# Mutating a minibinder against an archaeal NFACT domain

The target is an NFACT RNA-binding domain-containing protein from Archaea.

Target sequence: MKFREFTTSSGKKVLCGKNAEQNEELVKQFIGKENLIFHTAKPGSPFCVIEKIKHTKKDEKETAIFCASKSQDWRDNRGDVEVNFFRGSEVYKRKDMKTGMFGVKRFRTMIAEKKDIEKFISKLIKTS

Starting minibinder: MDEEAFELKQMIRQSRARLRRVRRRIRRARRDGSPDLARLERLERIRRSTLRSLREALRRAEAQ

Every structure and binding outcome here is predicted by computation, and none is measured.

## 1. E4M+R42W+R47T

All three binder residues form salt bridges: E4, on helix 1, with target K98, and R42 and R47, on helix 2, with target D80 and E82. The mutant underperforms in silico, so the starting design remains the reference. M4 retains only packing against target M101, W42 hydrogen-bonds to D80 and lies against target I111 and E113, and T47 hardly reaches E82. The new packing probably cannot repay the lost charge pairs.

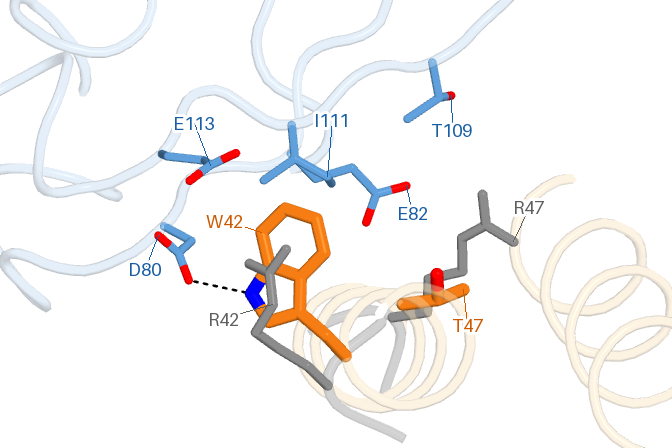
R42W and R47T near target D80, E82 and I111, with old side chains gray, new ones orange and target residues blue. Each close-up shows one of several predicted models, with close polar atoms joined by dashes; the discussion ignores those that don't recur across predictions.

## 2. M1E+T50V

Binder M1 makes no lasting contact, while T50, on helix 2, rests against target A41 and hydrogen-bonds to target E82. The pair is predicted to be harmless but brings no gain, and is not kept. E1 stays uninvolved, and V50 packs against target A41 and K42. Valine is about threonine's size, suggesting that fit matters more here than the hydroxyl.

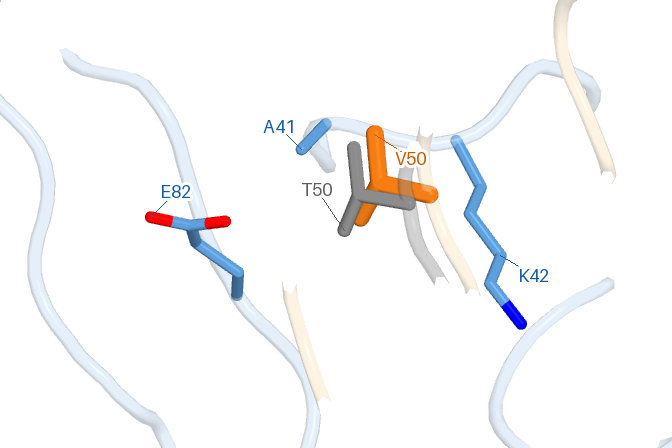
T50V beside target A41, K42 and E82.

## 3. F6I+R18N+I46E

On helix 1, F6 grazes target R94, and R18 lies across target F107 and T109, hydrogen-bonding to the F107 backbone. On helix 2, I46 contacts target D80 and I111. This mutant is predicted to bind far more weakly. It cannot be placed reliably on the target. Shortening R18 or putting a carboxylate beside D80 could each be responsible.

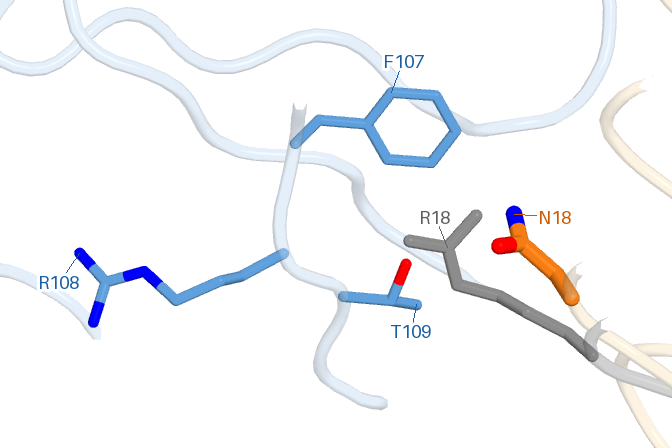
R18N with target F107, R108 and T109.

## 4. R18W

Binder R18 now changes alone, at its site on target F107 and T109. Tryptophan is predicted to destabilize the complex severely, leaving no trustworthy binding mode. A rigid indole apparently cannot replace arginine's flexible stem and charged, hydrogen-bonding tip.

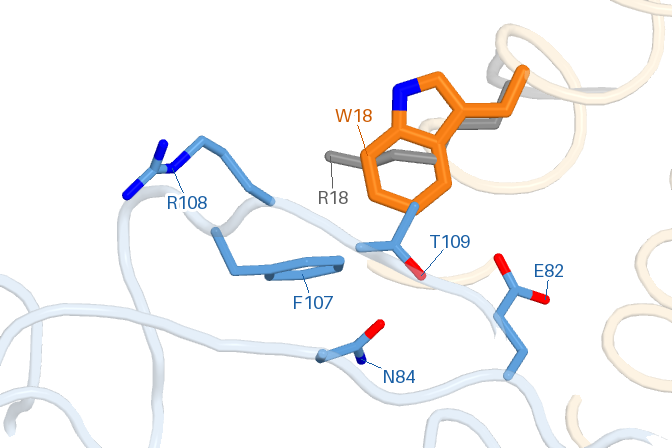
R18W among target E82, N84, F107 and T109.

## 5. E3Y+R42K+T50Q

E3, on helix 1, sits against the like-charged target D96. Binder R42 pairs with target D80, and T50 meets target A41 and E82. In silico, the mutant underperforms badly, and its position on the target is uncertain. Glutamine may be too long for a site that accepts threonine and valine, although the other mutations could contribute.

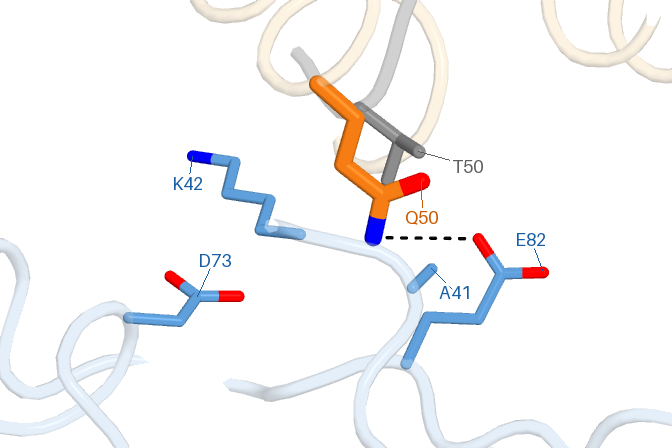
T50Q near target A41, K42, D73 and E82.

## 6. L43I+I46V+R52E

Along helix 2, L43 touches target I111, I46 touches target D80 and I111, and R52 has no regular partner. The combination is predicted to bind more tightly and becomes the reference. I43 only brushes I111, V46 adds target E82 to its contacts, and E52 remains free. Binder R18 trades its backbone hydrogen bond for a salt bridge to E82, and binder S53 gains a hydrogen bond to target K42. The smaller valine may let the helices settle better, but no mutation is tested alone.

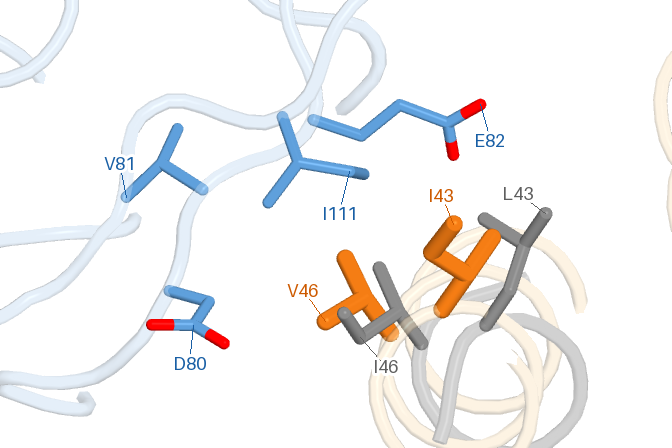
I46V and L43I facing target D80, E82 and I111.

## 7. E7T

E7, on helix 1, hydrogen-bonds to target Y92, pairs with target R94 and leans on target M97. Threonine is predicted to be harmless, and the reference stays. T7 just grazes M97, while binder R18 switches from target E82 back to the target F107 backbone. The contacts do not explain why losing so much costs so little.

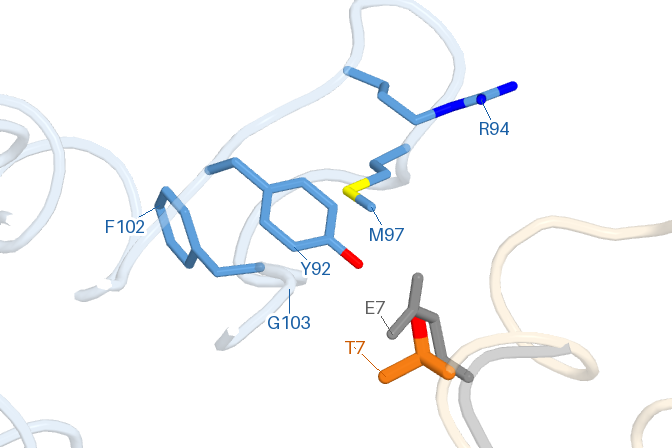
E7T with target Y92, R94 and M97.

## 8. E4M+T50Q

In the reference, E4 lies against target M101, and T50 still engages target A41 and E82. Together these mutations are predicted to be very harmful. No dependable complex emerges. Both have appeared in weaker mutants, but T50Q has now twice accompanied the loss of a defined binding mode, which points toward crowding at position 50.

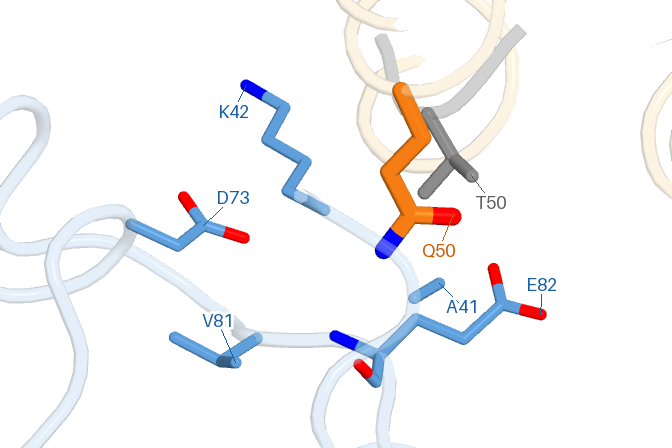
T50Q amid target A41, K42, V81 and E82.

## 9. R18V

Binder R18 forms a salt bridge with target E82 and stretches over target F107 and T109. With valine, predicted binding is far weaker and the binder has no clear placement. A short, nonpolar side chain presumably lacks both the reach and the polar tip that this site favors.

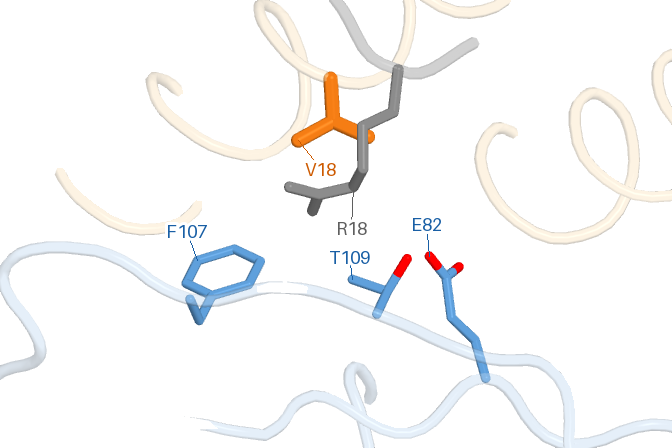
R18V opposite target E82, F107 and T109.

## 10. E3K+R42H

Binder E3 lies near target D96 and M97 and pairs with target R94, while binder R42 bridges target D80 and E113. The mutations are predicted to destabilize the complex. K3 touches D96 without forming a salt bridge, H42 keeps only a hydrogen bond to D80, and binder R18 loses its pairing with target E82. The lost salt bridges likely outweigh any relief of repulsion at D96.

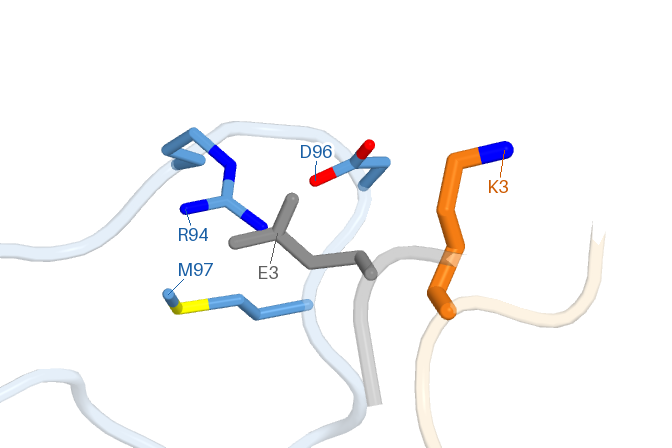
E3K next to target R94, D96 and M97.

## 11. E3Y+T50I+S53W

Binder E3 contacts target R94, D96 and M97. On helix 2, T50 meets target A41 and E82, and S53 hydrogen-bonds to target K42. The mutant underperforms by a wide margin in silico. Its placement is too uncertain to read contacts from. Extra bulk on successive helical turns may push helix 2 off the target's loop, though E3Y also removes a salt bridge.

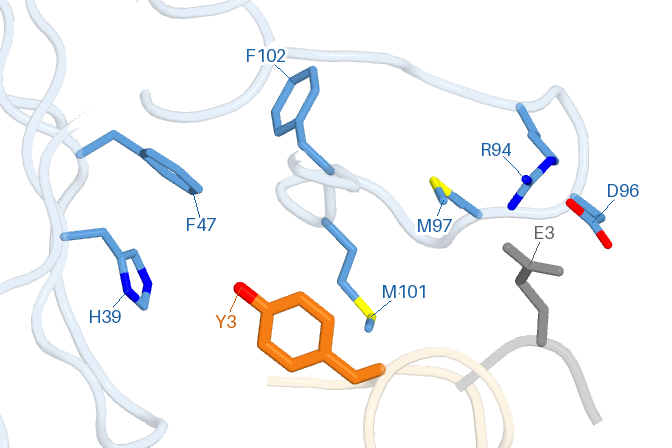
E3Y, with the mutant laid onto the reference's pose, near target R94, D96 and M97.

## 12. L40A+R47F

On helix 2, L40 has no persistent target contact, and R47 forms a salt bridge with target E82. This pair is predicted to be helpful and is carried forward as the new reference. A40 stays off the interface, F47 packs against E82, and binder T50 now packs there too. Since threonine at position 47 hardly reached E82, covering this strand may matter more than pairing with its charge. A contribution from L40A cannot be excluded.

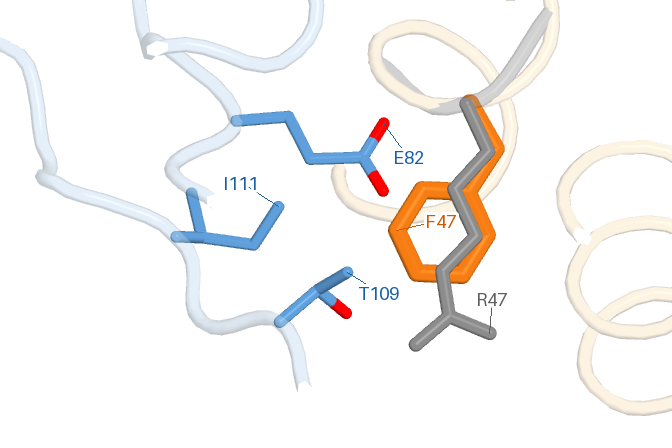
R47F over target E82, T109 and I111.

## 13. E7F

Binder E7 hydrogen-bonds to target Y92 and rests on target M97. The mutant is predicted to bind more weakly. F7 gives up both contacts and lies against target G103. Threonine lost the same hydrogen bond without penalty in an earlier reference, so the ring's bulk or lack of polarity is the likelier problem.

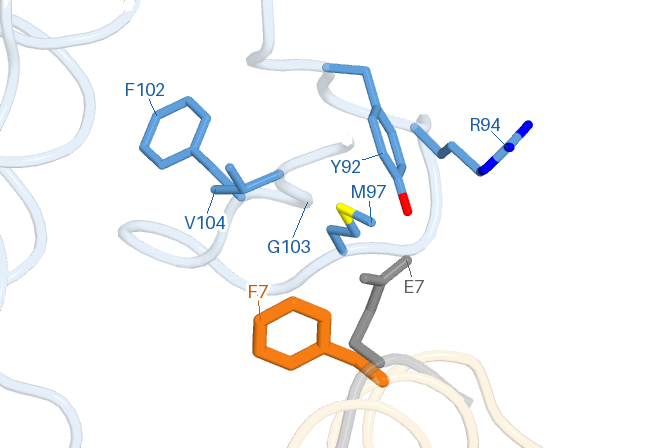
E7F among target Y92, M97 and G103.

## 14. R18Y+T50I+L54I

Binder R18 contacts target E82 and T109, T50 contacts target A41 and E82, and L54, a turn further along helix 2, skims A41. The prediction is a greatly destabilized complex with no reliable geometry. Losing R18 could suffice, given the earlier single mutations there, and isoleucine may also crowd position 50.

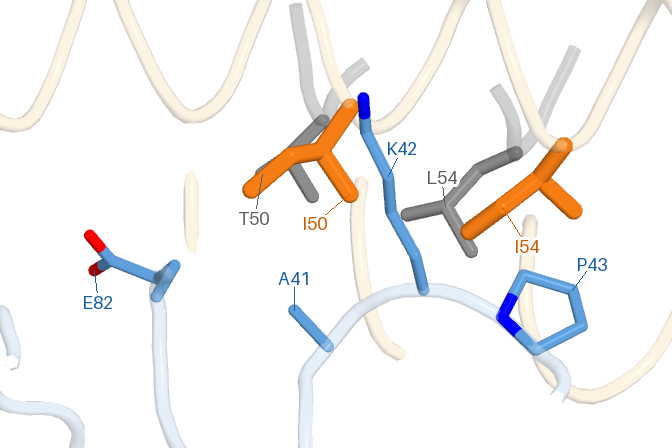
T50I and L54I beside target A41, K42, P43 and E82.

## 15. F47R+L54V

Binder F47 covers target E82, and L54 lightly touches target A41. Restoring the arginine while shortening the leucine is predicted to be very harmful. R47 regains its salt bridge, but binder T50 no longer packs against E82, and V54 makes no lasting contact. The loss exceeds the gain from L40A+R47F, so L54 may matter more than its slight contact suggests, perhaps because leucine supports a helix better than valine.

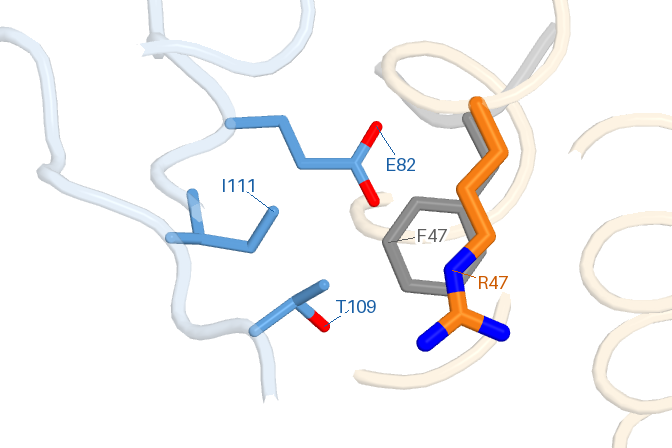
F47R with target E82, T109 and I111.

## 16. Q10F

Q10, on helix 1, has no consistent contact with the target. The mutant outperforms the reference in silico and replaces it. F10 packs against target F107, and binder M11 now does too. The ring probably extends the interface by burying more of this aromatic side chain.

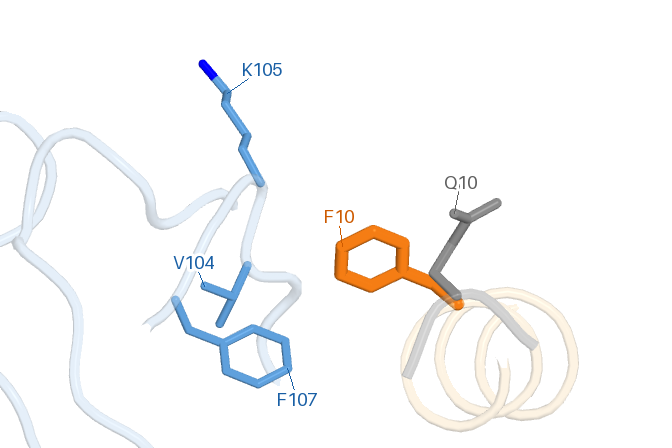
Q10F near target V104, K105 and F107.

## What this target wants

The best design carries Q10F+L40A+L43I+I46V+R47F+R52E and is predicted to bind far more tightly than the starting design.

Final sequence: MDEEAFELKFMIRQSRARLRRVRRRIRRARRDGSPDLARAERIERVFRSTLESLREALRRAEAQ

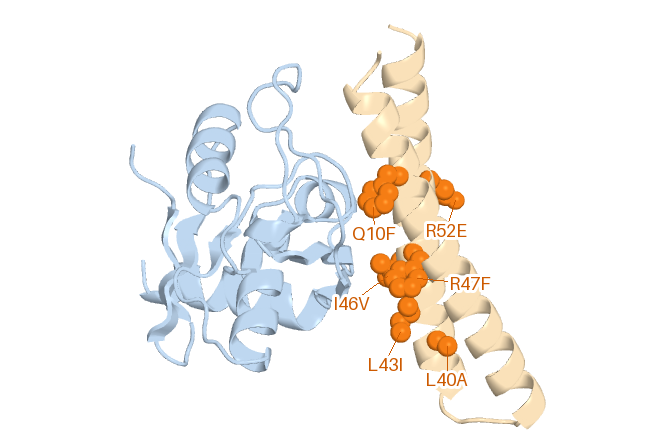
The final complex, with the target pale blue, the binder pale orange and the mutated side chains as orange spheres.

On helix 1, the predictions favor arginine at position 18, reaching target E82 and T109, and phenylalanine at 10, joining binder M11 and Q14 around target F107. Q10F is the only gain traced to a single mutation. Position 7 accepts glutamate or threonine, and binder E4 pairs with target K98.

On helix 2, they favor nonpolar side chains over target D80, E82 and I111: isoleucine at 43, valine at 46 and phenylalanine at 47. Position 50 suits a compact residue, threonine or valine, against target A41.

The predictions argue most clearly against replacing binder R18, and also against phenylalanine at 7. Enlarging position 50, or replacing binder R42 or L54, looks unfavorable too, although that evidence comes only from combined mutations.